# Nanobody substitutions against a bacterial helical backbone metal receptor

The nanobody (VHH) covers a patch of loops on its target, a bacterial helical backbone metal receptor. Aromatic rings, prolines and other nonpolar side chains make up much of this surface, with a few charged residues among them. All complex structures here are computed, and each effect on binding is judged from an assessment of the modelled interface rather than measured.

Target sequence, possibly a single domain: KENLITPNPKLRACYLIWKDPYMTVGADTFIHDMLSHCGFENVFGNQLRYPVITVDDIRKANPSHLFLSSEPYPFSEKHIEALQKEFPITNIQFV

Starting nanobody: QVQLQESGGGLVQPGGSLRLSCAASGTTAKLYFMGWYRQAPGKERELVASIILNGNTYYAESVEGRFTISRDNVKNTLYLQMNSLKPEDTAMYYCRDWDRESWGQGTQVTVSS

Numbering runs sequentially along each chain and follows no antibody scheme. Each candidate is made from, and compared with, the reference: the best design so far, initially the starting nanobody.

Candidate 1. Y32K puts lysine in place of the binder's CDR1 tyrosine, which rests against target Arg49 and Tyr50. The result is a large predicted loss. No reliable binding pose emerges, so the lysine's contacts are unknown. Losing the ring probably removes useful packing, and a positive charge near Arg49 may add to the cost.

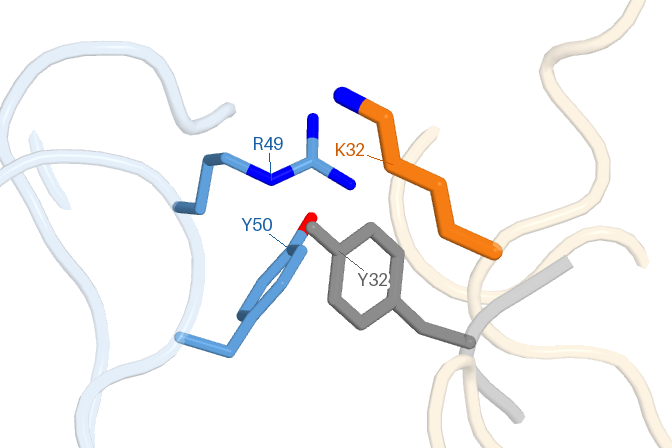
Y32K beside target Arg49 and Tyr50, with the old side chain in gray, the new one in orange and target residues in blue. These views use one predicted model apiece and draw its polar contacts as dashes; a bond that most other predictions lack is treated as absent in the text.

Candidate 2. Y32V/F33L/N56Y changes the same tyrosine, its neighbour Phe33, and Asn56 in CDR2. Phe33 sits among target Ile17, Trp18, Met23, Tyr50 and Pro72, while Asn56 hydrogen-bonds to the backbone of target Asp20. A large predicted loss follows, and the complex cannot be modelled with confidence. Smaller aliphatic side chains may fail to replace the CDR1 rings, though no substitution is isolated.

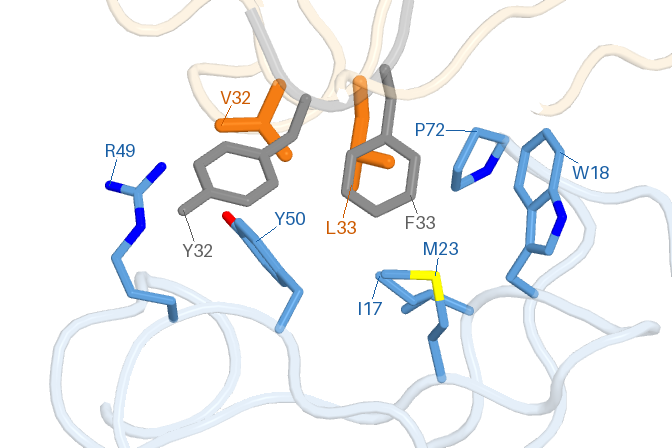
F33L and Y32V with target Ile17, Trp18, Met23, Arg49, Tyr50 and Pro72.

Candidate 3. F33G/S50T/I52V removes the binder's Phe33 side chain and alters two CDR2 residues that touch target Trp18. One of them, Ser50, also hydrogen-bonds to the backbone of target Pro72. The predicted loss is large, with the nanobody's placement left uncertain. Glycine would leave a gap in a nonpolar cluster, a plausible cause that cannot be separated from the CDR2 changes.

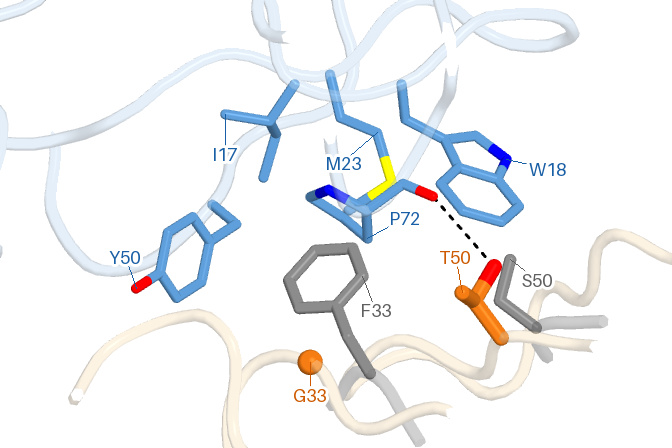
F33G and S50T with target Ile17, Trp18, Met23, Tyr50 and Pro72.

Candidate 4. K30L replaces a CDR1 lysine that has no steady contact with the target. This gives a predicted loss. Leucine makes no steady contact either, and binder Trp98 gains a hydrogen bond to the backbone of target Glu71. The contacts do not explain the result.

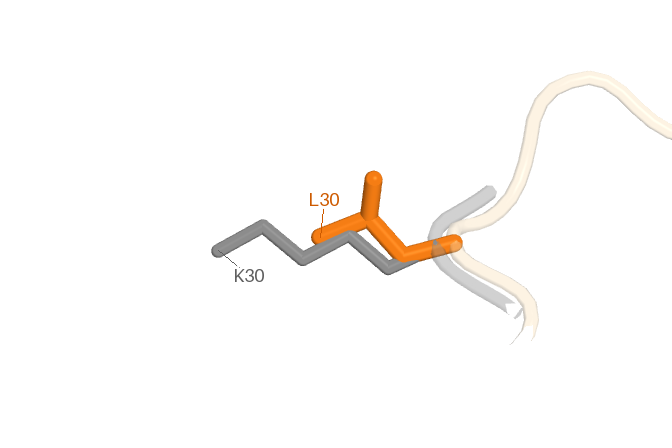
K30L, with no target residue near enough to draw.

Candidate 5. D99R reverses the charge of a CDR3 aspartate that forms a salt bridge with target Arg49 and both touches and hydrogen-bonds to target Tyr50. It brings a large predicted loss and yields no trustworthy pose. The likely reason is that an attractive charge pair gives way to two arginines that repel each other.

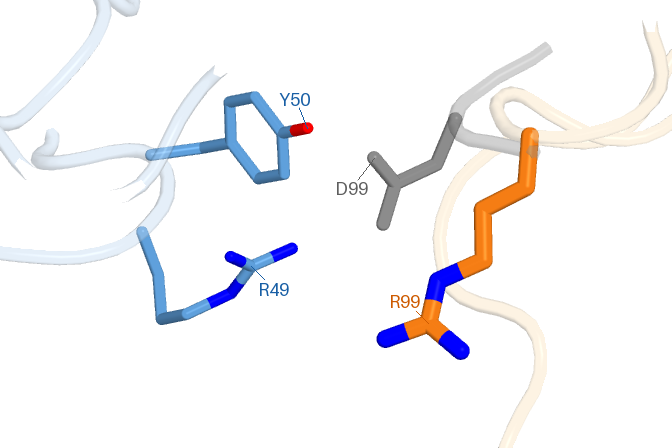
D99R overlaid on the reference pose, beside target Arg49 and Tyr50.

Candidate 6. S50F/N56D/Y58W alters three CDR2 positions. Ser50 and Asn56 bond to the target backbone at Pro72 and Asp20, respectively, and Tyr58 lies against target Trp18, Tyr73 and Pro74. Together the substitutions cause a large predicted loss, without a dependable model of the complex. The bigger side chains may crowd the area around Trp18, and the new aspartate may be repelled by Asp20.

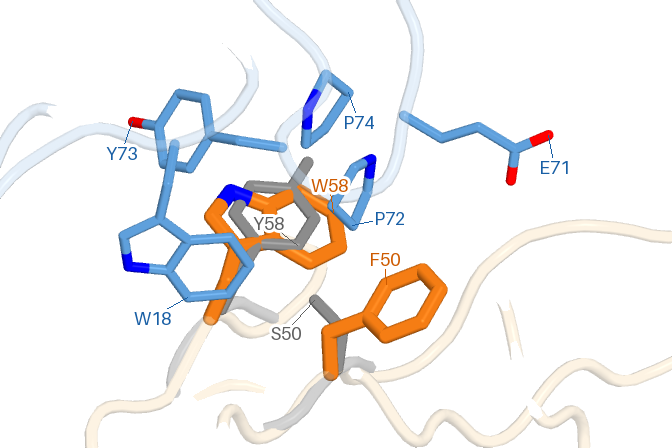
Y58W and S50F with target Trp18, Glu71, Pro72, Tyr73 and Pro74.

Candidate 7. Y32L/Y58L/R96E puts leucines in place of the binder tyrosines that cover target Arg49 and Tyr50 on one side, and Trp18, Tyr73 and Pro74 on the other. It also reverses the charge of CDR3 Arg96, the salt-bridge partner of target Glu71. The outcome is a large predicted loss, and new contacts cannot be assigned. Repulsion between glutamates and reduced ring packing could both contribute.

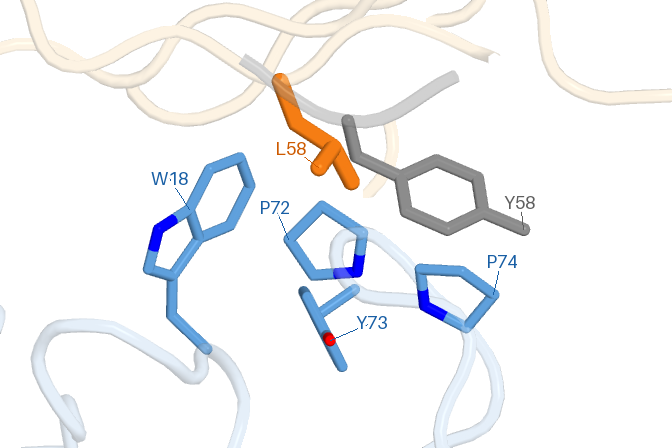
Y58L with target Trp18, Pro72, Tyr73 and Pro74.

Candidate 8. F33D/S50T/Y58R introduces charges where binder Phe33 meets the nonpolar cluster and Tyr58 meets target Trp18, Tyr73 and Pro74. It also adds a methyl group to binder Ser50, beside target Pro72. The candidate shows a large predicted loss and has no convincing pose. Burying aspartate among nonpolar groups is probably costly, although the other substitutions may share the blame.

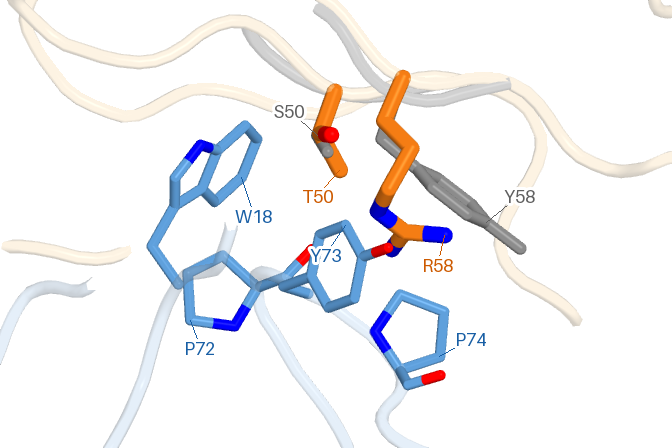
Y58R and S50T overlaid on the reference pose, with target Trp18, Pro72, Tyr73 and Pro74.

Candidate 9. S50A/R96N/W98Y changes the binder's partners for the target Pro72 backbone and Glu71 side chain. It also shrinks CDR3 Trp98, which touches target Ile17, Ile31, Tyr50, Glu71 and Pro72. A large loss is predicted, and the binding geometry is unresolved. Giving up the serine hydroxyl and the salt bridge together may be responsible; the tyrosine's own effect is unknown.

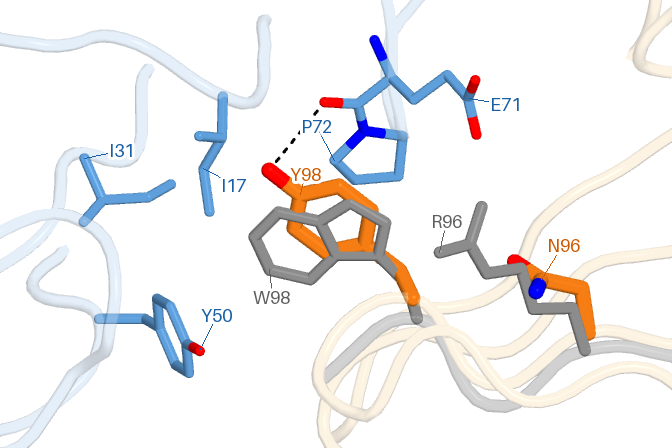
W98Y and R96N with target Ile17, Ile31, Tyr50, Glu71 and Pro72.

Candidate 10. Y58F/D99M/E101D takes the hydroxyl from the binder ring next to target Trp18, Tyr73 and Pro74, and replaces the aspartate paired with target Arg49 and Tyr50. It also shortens CDR3 Glu101, which has no steady target contact. Predicted binding suffers a large loss, with no reliable pose to inspect. As the other two changes are conservative, the missing Asp99 carboxylate is the leading suspect.

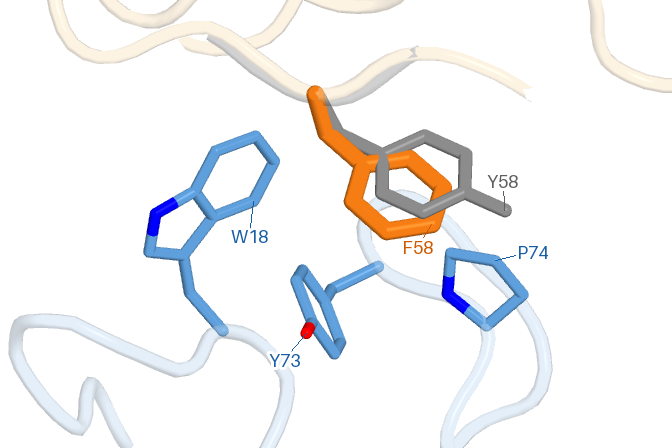
Y58F overlaid on the reference pose, with target Trp18, Tyr73 and Pro74.

Candidate 11. Y32K/F33G/Y58D replaces the binder rings that cover target Arg49, the cluster around Trp18, and Tyr73 and Pro74. This produces a large predicted loss, and the nanobody cannot be placed with confidence. Y32K is already damaging alone, and the other substitutions probably strip away further packing.

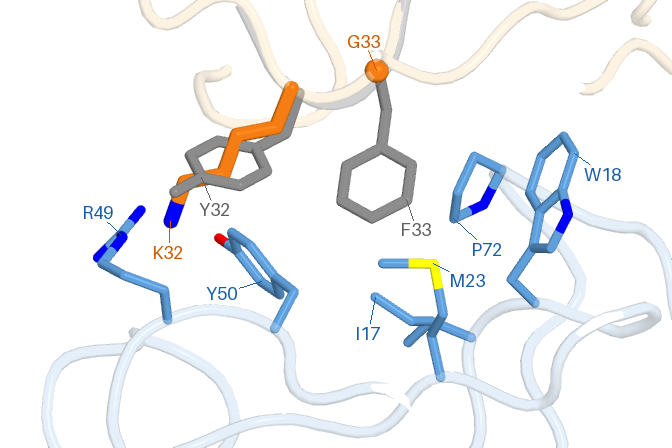
F33G and Y32K overlaid on the reference pose, with target Ile17, Trp18, Met23, Arg49, Tyr50 and Pro72.

Candidate 12. F33Y adds a hydroxyl to the binder ring surrounded by target Ile17, Trp18, Met23, Tyr50 and Pro72. The predicted loss is large, and no credible pose is found. The site probably fits phenylalanine closely, leaving the hydroxyl without room or without a hydrogen-bond partner.

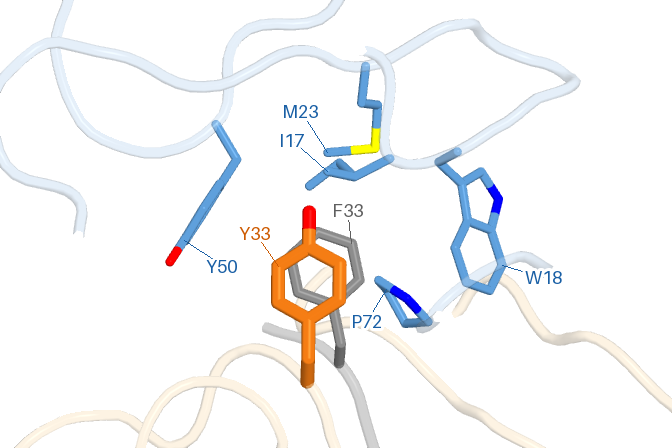
F33Y among target Ile17, Trp18, Met23, Tyr50 and Pro72.

Candidate 13. N56S shortens the CDR2 residue that hydrogen-bonds to the backbone of target Asp20. The result is a predicted gain, and this candidate becomes the reference. Ser56 keeps that bond and adds both packing and a hydrogen bond with target Trp18, while binder Tyr58 loses its contact with that ring. A small hydroxyl side chain seems able to fit beside the tryptophan and serve both polar partners.

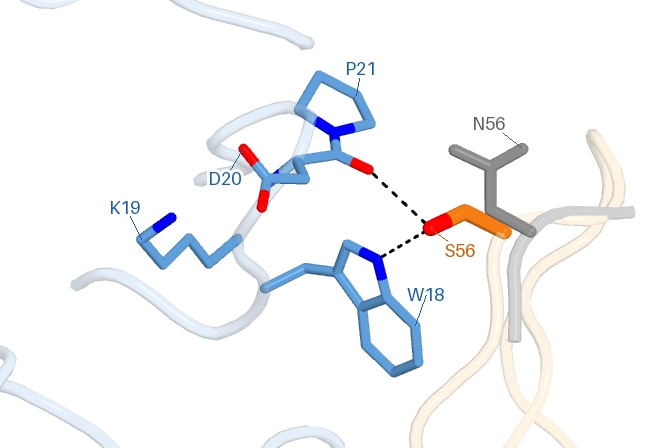
N56S with target Trp18, Lys19, Asp20 and Pro21.

Candidate 14. K30L/L53Y/W98F changes two binder residues without steady target contacts, Lys30 in CDR1 and Leu53 in CDR2. It also reduces the CDR3 ring that touches target Ile17, Ile31, Tyr50, Glu71 and Pro72. A predicted gain carries all three substitutions into the reference. Phe98 keeps only the Glu71 and Pro72 contacts, Tyr53 grazes target Met23 and Val52, and Leu30 still has no steady partner. The smaller ring may settle more easily, or Tyr53 may help at the rim, but neither is tested alone. K30L gives a predicted loss by itself, so its presence here is no evidence that it helps.

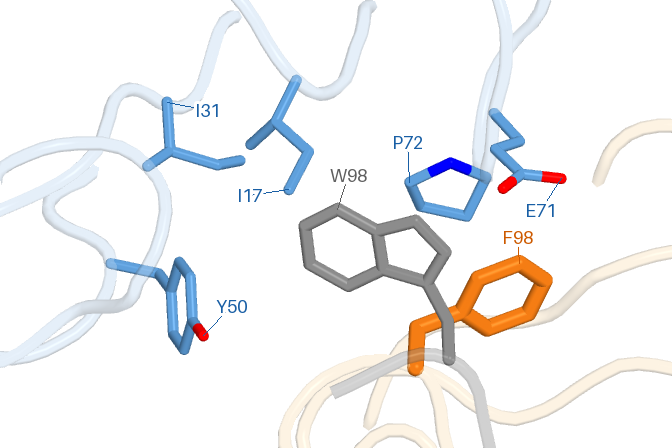
W98F with target Ile17, Ile31, Tyr50, Glu71 and Pro72.

Candidate 15. Y32E/F33Y/T57D alters the CDR1 rings lying against target Arg49, Tyr50 and the nonpolar cluster, plus CDR2 Thr57, which brushes target Trp18. The combination gives a large predicted loss. Glu32 forms a salt bridge with Arg49 but leaves Tyr50, and Tyr33 retains only Met23 and Tyr50. Binder Ser56 loses its hydrogen bonds, and Ser50 its packing against Trp18. New packing of binder Tyr53 with target Met23, and of binder Glu101 with target Phe30, apparently cannot offset the disruption around Trp18. F33Y is a likely contributor, given candidate 12.

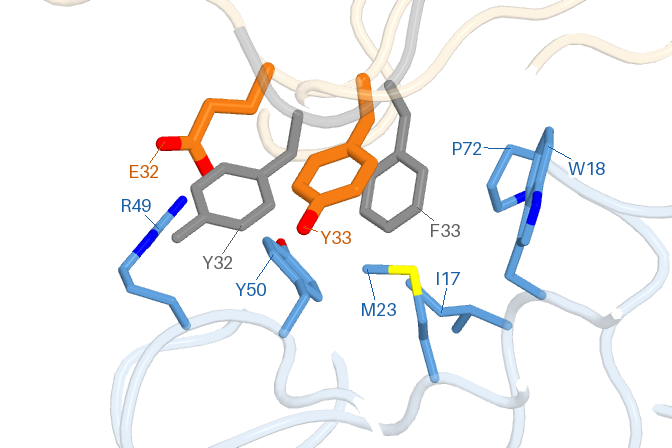
F33Y and Y32E with target Ile17, Trp18, Met23, Arg49, Tyr50 and Pro72.

Candidate 16. A29E/M34L/T57A changes CDR1 Ala29 and Met34, neither in steady contact with the target, and binder Thr57 at the edge of target Trp18. There is a predicted gain, and the reference takes on all three. Glu29 and Leu34 make no steady contact, and Ala57 only skims Trp18. The contacts offer no explanation, though an indirect effect on loop shape is possible.

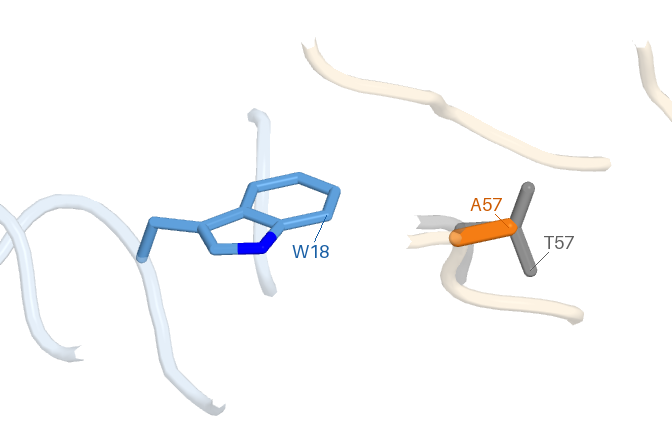
T57A beside target Trp18.

Candidate 17. Y32N/R96L/F98Y replaces the binder ring against target Arg49 and Tyr50, the arginine paired with target Glu71, and the ring against Glu71 and Pro72. A large predicted loss results. Asn32 touches only Tyr50, and Leu96 has no steady target contact. Tyr98 keeps its packing and adds a hydrogen bond to the Glu71 backbone. The lost salt bridge and reduced CDR1 packing may outweigh that bond, but the individual effects are not separated.

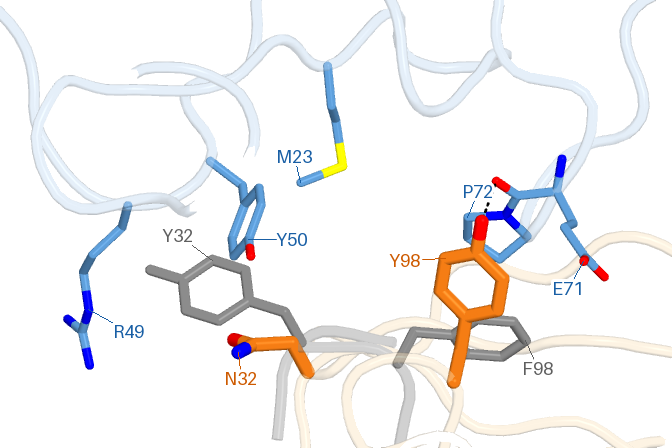
F98Y and Y32N with target Met23, Arg49, Tyr50, Glu71 and Pro72.

Candidate 18. S50H enlarges the CDR2 serine that, in the reference, touches target Trp18 and Pro72 and hydrogen-bonds to the Pro72 backbone. The substitution leads to a predicted loss. Histidine keeps the same interactions, and binder Phe98 gains contact with target Ile17, so the contacts alone do not account for it. The bulkier side chain may strain a space suited to serine.

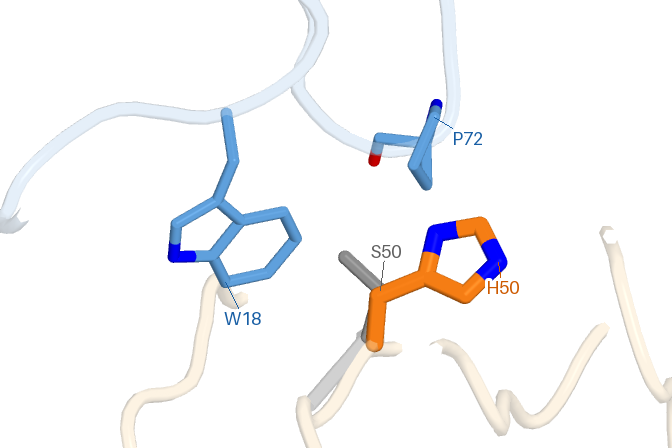
S50H with target Trp18 and Pro72.

The best design overall is candidate 16, which carries A29E/K30L/M34L/L53Y/N56S/T57A/W98F. It shows a large predicted gain over the starting nanobody, and its interface is modelled with confidence.

Final nanobody: QVQLQESGGGLVQPGGSLRLSCAASGTTELLYFLGWYRQAPGKERELVASIIYNGSAYYAESVEGRFTISRDNVKNTLYLQMNSLKPEDTAMYYCRDFDRESWGQGTQVTVSS

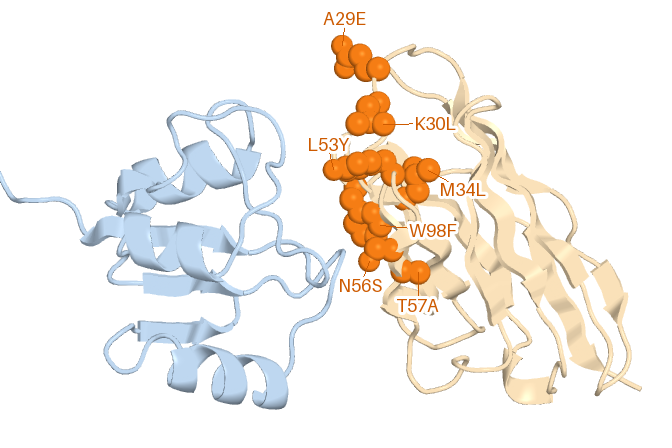
The whole final complex, with the target in pale blue, the binder in pale orange and side chains that differ from the start as orange spheres.

Against this target, the predictions favor aromatic packing supported by matched charges. The clearest preferences in the binder come from single substitutions: Phe33 in the nonpolar cluster, Tyr32 against target Arg49 and Tyr50, and acidic Asp99 beside that same pair. Near target Trp18 they favor small hydroxyl side chains, with binder Ser50 and Ser56 bonding to the target backbone.

Along the target's Glu71 to Pro74 loop, the favored design pairs Arg96 with Glu71, sets Phe98 against Glu71 and Pro72, and lays Tyr58 on Tyr73 and Pro74. Evidence for these choices comes only from combined substitutions. The binder's framework residues Tyr37 and Leu47 also meet this loop, through a hydrogen bond to Glu71 and packing against Pro74, but are never varied.

The predictions argue against a hydroxyl on the binder's Phe33 ring, positive charge at positions 32 or 99, and bulk at position 50, and less directly against removing the Arg96 charge. Added contacts alone are a poor guide, since several candidates acquire a hydrogen bond or salt bridge and still show a predicted loss.